Biochemist: What are the two sequences?

Structural biologist: The target is an HRDC domain-containing protein from Mucilaginibacter: KALNARPNEEFFQLLLVWREARAAENGVMPNMLLSEQTAATIAEKLPGTLKALSGIKGVGAQKANQHGPELIAMIRVYQQELLGIDTEQGSLF

The starting nanobody, numbered sequentially along its chain, is: QVQLVETGGGLVQPGGSLRLSCTASGFTFSNYITTWYRQAPGKQRELVAVISPGSNSANYTDSVRGRFTISRDNTKNMVYLQMNSLKPEDTAVYYCNVVSSASWGQGTQVTVSS

Co-folded model of the target and the binder:
């Protein structure tokens, strides 16, 4: 069953910008690094461990090992901002 | 155009401390998730630490947790990495960046050797 409107839209957009930068560094197309559908699933589930991340369709163990530490760190700081709302300092991005 | 300048590296004995600094032109760190990375010879660049735009939260790779601290001074538009209890395995060139940029500075060399 499809989920409601895309959860964590700001994080999903961050993932799209992130993949552009990392794709450029690796000389690959952004979709080859992380598809939009996979990015949407990551934003929905917010996996907190490499194991959880590697279990998402489209990631796998190799991408999880290569990019996972950065992705997990991004997810964790996003979740902390979401839980502890900081309205005085602006957006996460 | 974003430019990043890392400073503060050097030669230090095991157990020692260093404080790295990061300055940027062309953007303000307080609007971005900012990171420190490192790259040892023959290895891939790896994440070390990350800090939120508001400086409310930070996270670290397991190998440095408890020893390194990332921080930000928004009045000076600077990001720092305080490195304590340094080990030979921390020897690398250290880089700062924001997660949305593919542009890298020259980095700063940290060498931990007896």
């Amino acid at each position: 069953k499809a989920l409601n409107a895309r959860p964590n839209e700001e994080f999903f957009q961050l993932l799209l910008v992130w993949r552009e930068a990392r794709a450029a560094e690796n000389g690959v197309m952004p979709n080859m690094l992380l598809s939009e559908q996979t990015a949407a699933t990551i934003a929905e589930k917010l996996p907190g461990t490499l194991k959880a991340l590697s279990g998402i369709k489209g990631v796998g163990a190799q991408k999880a090992n290569q990019h996972g530490p950065e992705l997990i760190a991004m997810i964790r700081v996003y979740q902390q901002e979401l839980l502890g709302i900081d309205t005085e300092q602006g957006s996460l991005f | 155009q974003v430019q990043l300048v890392e400073t503060g590296g050097g030669l230090v004995q095991p157990g020692g401390s260093l404080r790295l600094s990061c300055t940027a032109s062309g953007f303000t760190f307080s609007n971005y998730i900012t990171t420190w990375y490192r790259q040892a010879p023959g290895k891939q660049r790896e994440l070390v630490a990350v800090i939120s735009p508001g400086s409310n939260s930070a996270n670290y790779t397991d190998s440095v947790r408890g020893r390194f601290t990332i921080s930000r001074d928004n009045t000076k538009n600077m990001v720092y990495l305080q490195m304590n209890s340094l080990k030979p395995e921390d020897t690398a060139v250290y880089y700062c960046n924001v997660v949305s940029s593919a542009s890298w500075g020259q980095g700063t060399q940290v060498t931990v050797s007896s």

Biochemist: Where does it sit?

Structural biologist: Across two helical stretches of the target, L14 to E25 and P69 to E81, which mix hydrophobic and charged residues. All structures and outcomes here come from a prediction model, and real binding may differ. We compare each design with the template, the best so far.

Biochemist: The backbone of S101, in CDR3, hydrogen-bonds to target R22. How does S101K affect recognition?

Structural biologist: Predicted recognition suffers, and no reliable pose emerges. Lysine's positive charge may be unwelcome near that arginine.

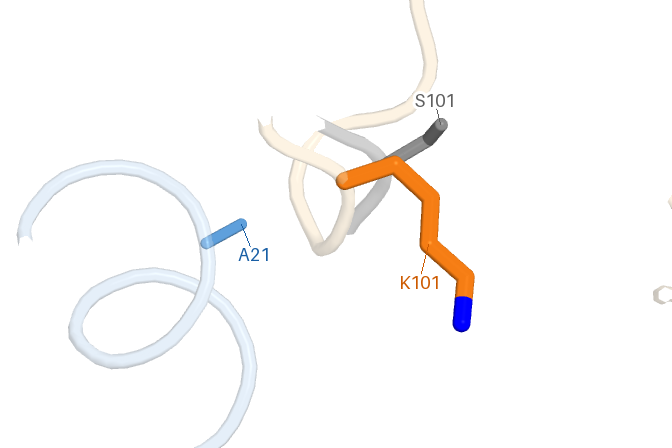
S101K near target A21, with the old side chain gray, the new orange and target residues blue. The close-ups each come from a single predicted structure, whose polar contacts are dashed; some don't hold up in repeat predictions, and the text doesn't count them.

Biochemist: Does S101G, at the same position, favour or disfavour binding?

Structural biologist: It is expected to disfavour binding, again leaving the pose uncertain. Glycine may loosen the backbone that meets R22.

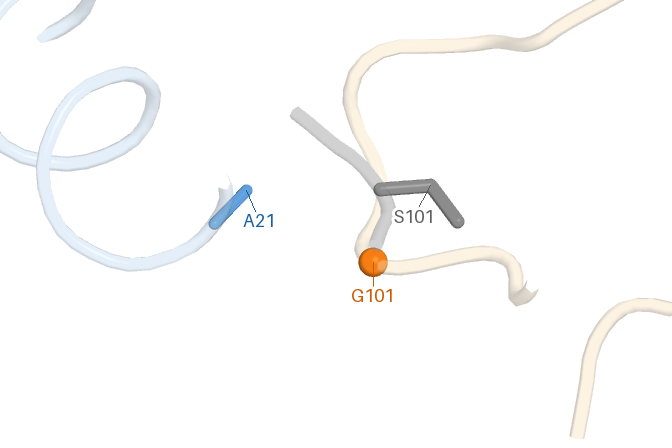
S101G laid onto the template's pose, near target A21.

Biochemist: N31 in CDR1 grazes target F93, and V99 in CDR3 packs against M74. Is N31R/V99P a gain or a loss?

Structural biologist: Neither, as modelled, so the template stays. R31 only brushes target L92 and F93. P99 shifts to L14 and W18, while binder A102 loses E25, perhaps an even trade.

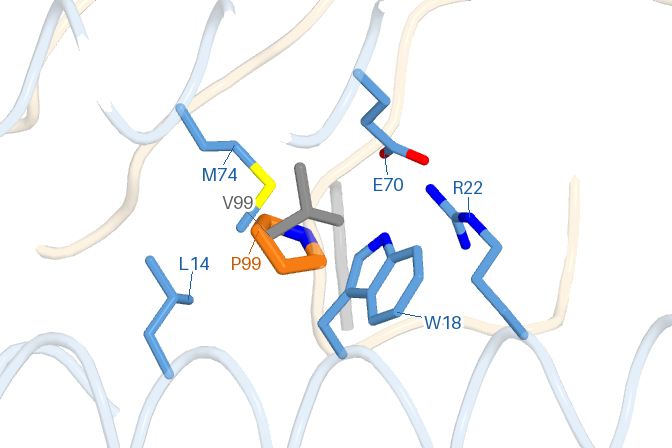
V99P among target L14, W18, E70 and M74.

Biochemist: A102 rests against target A21 and E25. Is A102G a gain-of-binding variant?

Structural biologist: No, it is predicted to lose binding, with no dependable pose. Alanine's methyl probably supplies packing and steadies CDR3.

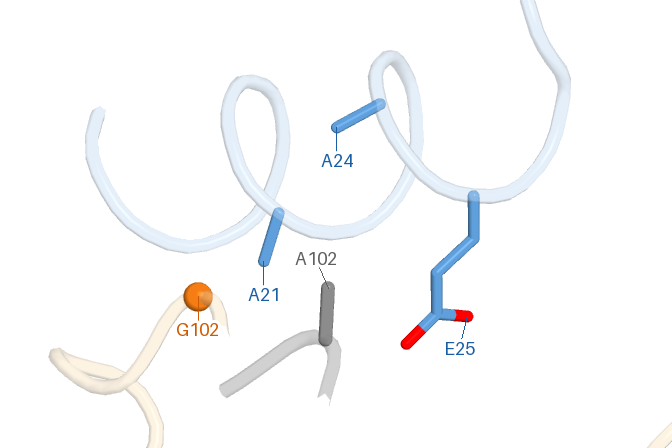
A102G beside target A21, A24 and E25.

Biochemist: I33 in CDR1 skims target L14, V77, L92 and F93; N59 in CDR2 lies against R76. What does I33Y/N59W do to recognition?

Structural biologist: Predicted recognition improves, making this the template. Y33 packs against target L14 and V77, and W59 against A73 and R76, though binder V50 loses A73. The rings probably cover the helices better, but their contributions can't be separated.

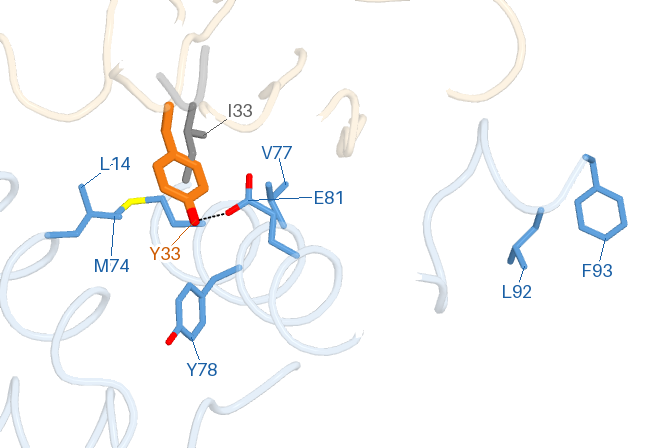
I33Y near target L14, M74, V77 and E81.

Biochemist: Y33 and CDR2's V50 both contact target V77. Does Y33M/V50T favour binding?

Structural biologist: Computed binding is about the same, so neither mutation is kept. M33 holds target L14 and V77 and adds M74, T50 retains V77, and binder S57 hydrogen-bonds to E81. Methionine seems a workable hydrophobic substitute.

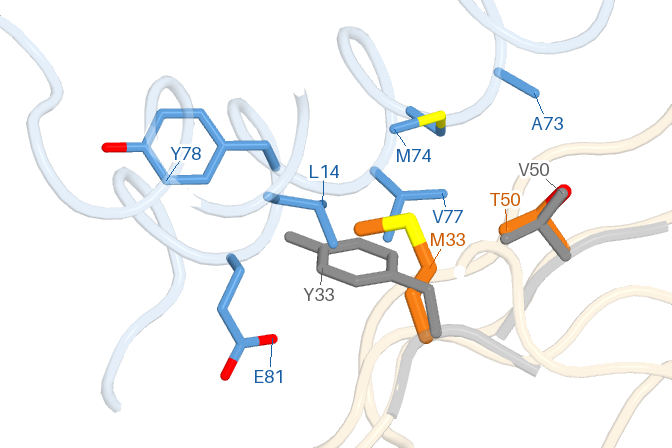
Y33M/V50T facing target L14, A73, M74 and V77.

Biochemist: S57 in CDR2 only skirts target V77, Q80 and E81. Would S57A be a gain or a loss?

Structural biologist: A predicted gain, and it joins the template. Alanine packs against all three, perhaps fitting closer without a hydroxyl to desolvate.

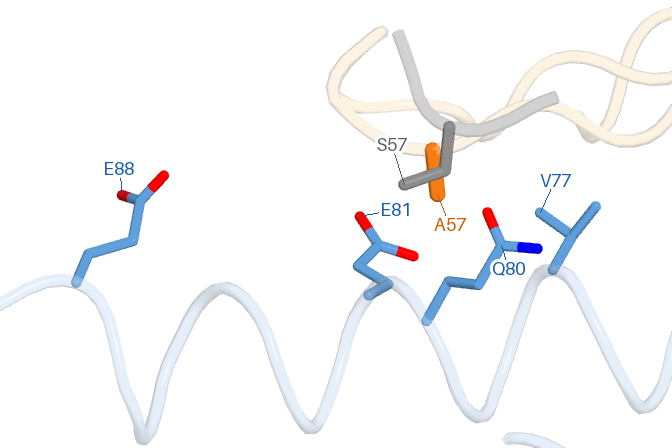
S57A beside target V77, Q80 and E81.

Biochemist: Y33 covers target L14 and V77, and CDR3's S100 meets V17. Does Y33D/S100D gain binding?

Structural biologist: No, it loses binding in the model. D100 keeps target V17, which binder Y32 also reaches, but D33 hardly contacts L14, M74 or V77. Carboxylates probably suit these hydrophobic patches poorly.

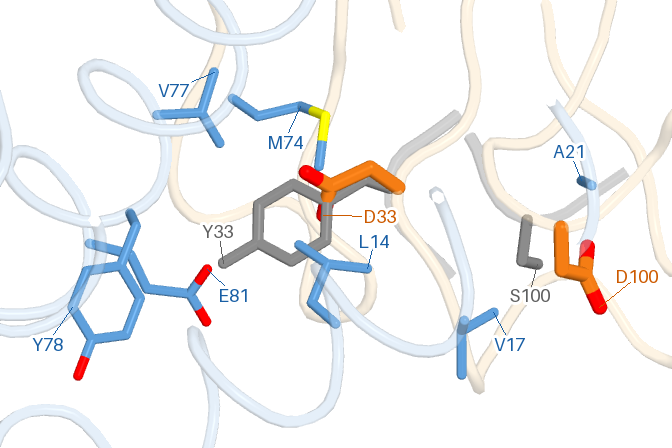
Y33D/S100D near target L14, V17, M74 and V77.

Biochemist: In CDR2, S52 now just brushes target V77 and E81, and A58's backbone hydrogen-bonds to Q80. How does S52G/A58L affect recognition?

Structural biologist: Modelled recognition improves, and both carry forward. Their own contacts are unchanged, so the cause is unclear. Binder Y33 adds packing with target M74, although binder R45 nears the like-charged R22.

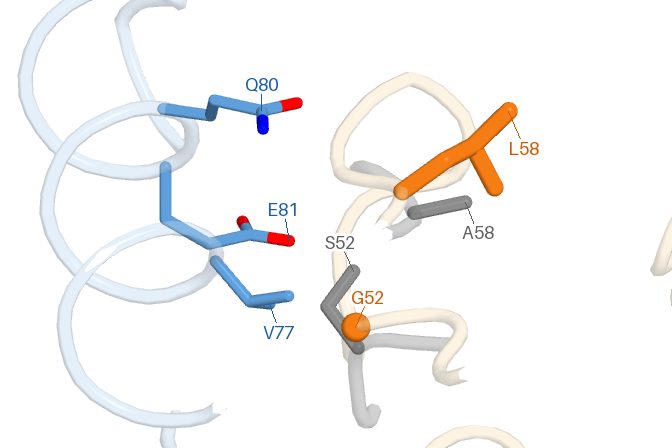
S52G/A58L alongside target V77, Q80 and E81.

Biochemist: A57 sits against target V77, Q80 and E81, and L58 has that backbone bond. Does A57Y/L58D favour or disfavour binding?

Structural biologist: It strongly disfavours predicted binding. Y57 loses target V77, and the backbone bonds from binder 58 to Q80 and G54 to E81 disappear. Bulk, or negative charge near E81, may displace the loop.

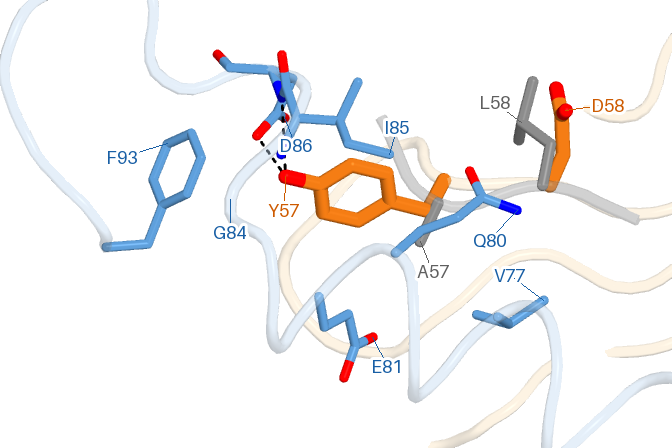
A57Y/L58D near target V77, Q80 and E81.

Biochemist: S30 in CDR1 has no consistent contact, and N56 in CDR2 grazes target Q80. Is S30G/N56F a gain or a loss?

Structural biologist: A large predicted loss, with no trustworthy pose. Such sparse contacts don't explain it; loop shape might.

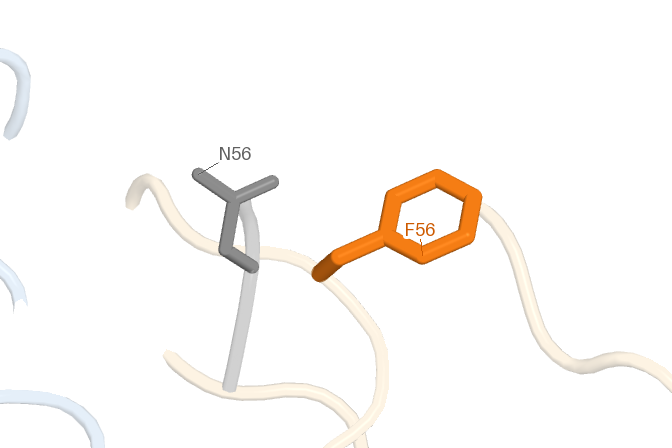
N56F laid onto the template's pose, with no target residue close enough to draw.

Biochemist: CDR1's Y32 makes no lasting target contact. Should Y32H count as gaining binding?

Structural biologist: Yes, it is expected to gain binding and enters the template. Histidine makes no lasting contact either, so the effect may be indirect.

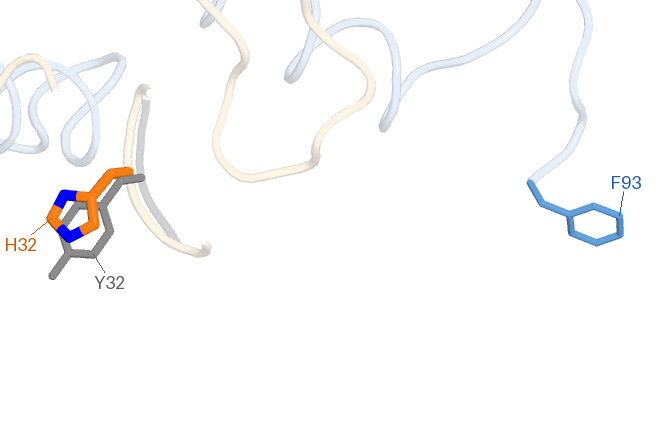
Y32H with target F93.

Biochemist: In CDR2, P53 packs against target E81 and S55 brushes it, while the backbones of L58 and S101 bond to Q80 and R22. What does P53S/S55K/L58A/S101I do to recognition?

Structural biologist: Predicted recognition improves, and all four are kept. S53 gains a backbone hydrogen bond to target E81, plausibly because serine has the amide hydrogen proline lacks. A58 and I101 retain their backbone bonds; K55 has no stable partner. Binder Y33 now packs against and bonds to E81, and N97 bonds to R22. Meanwhile, binder Y37 loses its R22 bond and E70 packing, and A57 loses V77. No single mutation can take the credit.

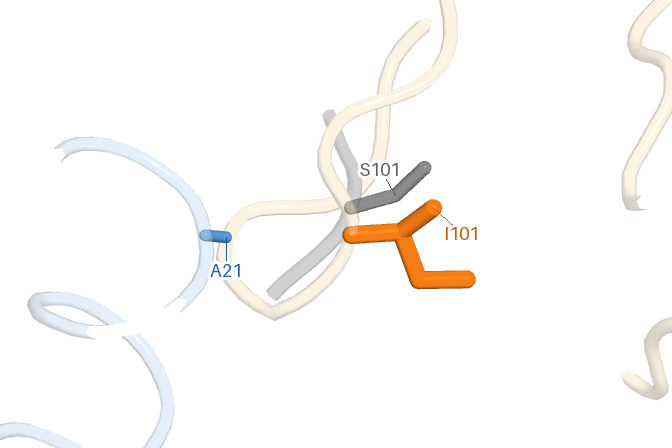
S101I near target A21.

Biochemist: V99 now nestles against target E70 and M74. Does V99L favour binding?

Structural biologist: It disfavours binding in the prediction. Leucine keeps target M74 but trades E70 for W18. Binder N97 and I101 lose their bonds to R22, though Y37 regains one. The longer side chain may nudge CDR3 aside.

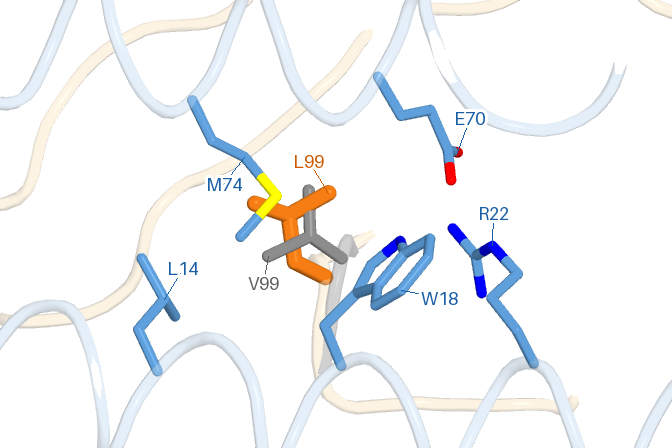
V99L among target W18, R22, E70 and M74.

Biochemist: And V99E in that same spot, gain or loss?

Structural biologist: A computed loss. Glutamate moves to target L14 and W18, and binder N97 loses R22, despite new bonds from Y37 to R22 and Y33 to target Y78's backbone. Proline was tolerated alongside N31R, so length may matter, compounded here by charge in a hydrophobic setting.

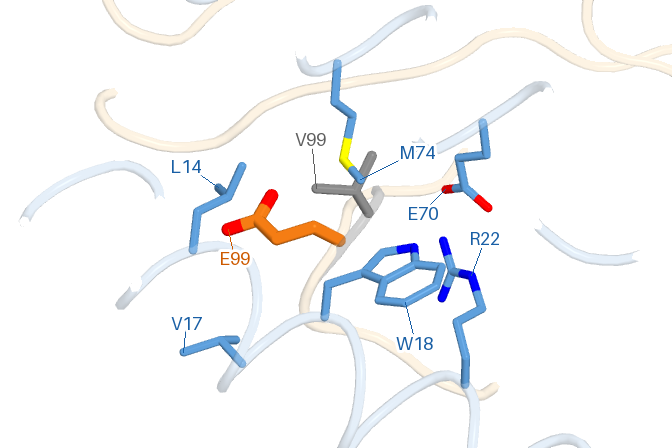
V99E among target L14, W18, E70 and M74.

Biochemist: T35 in CDR1 lightly contacts target E70, as CDR2's I51 does V77. Is T35Y/I51G a gain-of-binding variant?

Structural biologist: No, predicted binding drops. Y35 packs against target E70 and M74, apparently pushing binder V99 toward L14 and W18. N97 again loses R22, while Y33 bonds to target Y78's backbone. G51 still grazes V77 but may weaken the fold.

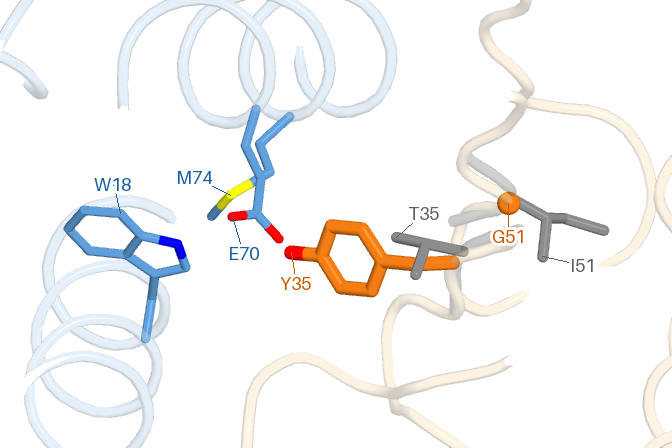
T35Y/I51G near target W18, E70 and M74.

Biochemist: Which design is best overall?

Structural biologist: The one carrying Y32H/I33Y/S52G/P53S/S55K/S57A/N59W/S101I, with a confident modelled interface and far better predicted binding than the start: QVQLVETGGGLVQPGGSLRLSCTASGFTFSNHYTTWYRQAPGKQRELVAVIGSGKNAAWYTDSVRGRFTISRDNTKNMVYLQMNSLKPEDTAVYYCNVVSIASWGQGTQVTVSS

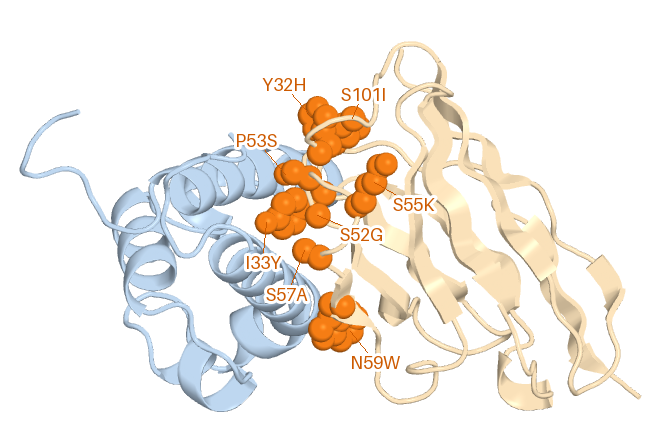
The final complex, target pale blue and binder pale orange, with side chains that differ from the start as orange spheres.

Biochemist: So what does this target want from a binder?

Structural biologist: The predictions favour hydrophobic cover for its helices: tyrosine, or perhaps methionine, at binder 33 over target L14, M74 and V77, tryptophan at 59 over A73 and R76, and compact valine at 99 against E70 and M74. Alanine suits the close approaches at 57 and 102.

Hydrogen bonds surround that core: binder Y33 and the S53 backbone to target E81, the A58 backbone to Q80, N97 and the I101 backbone to R22, and framework Y37 and W104 to E70 and E25.

The predictions argue against glycine at 101 or 102, lysine at 101, and leucine or glutamate at 99. With less certainty, since they came in pairs, they also discourage aspartate at 33, 58 or 100, bulky rings at 35, 56 or 57, and glycine at 30 or 51.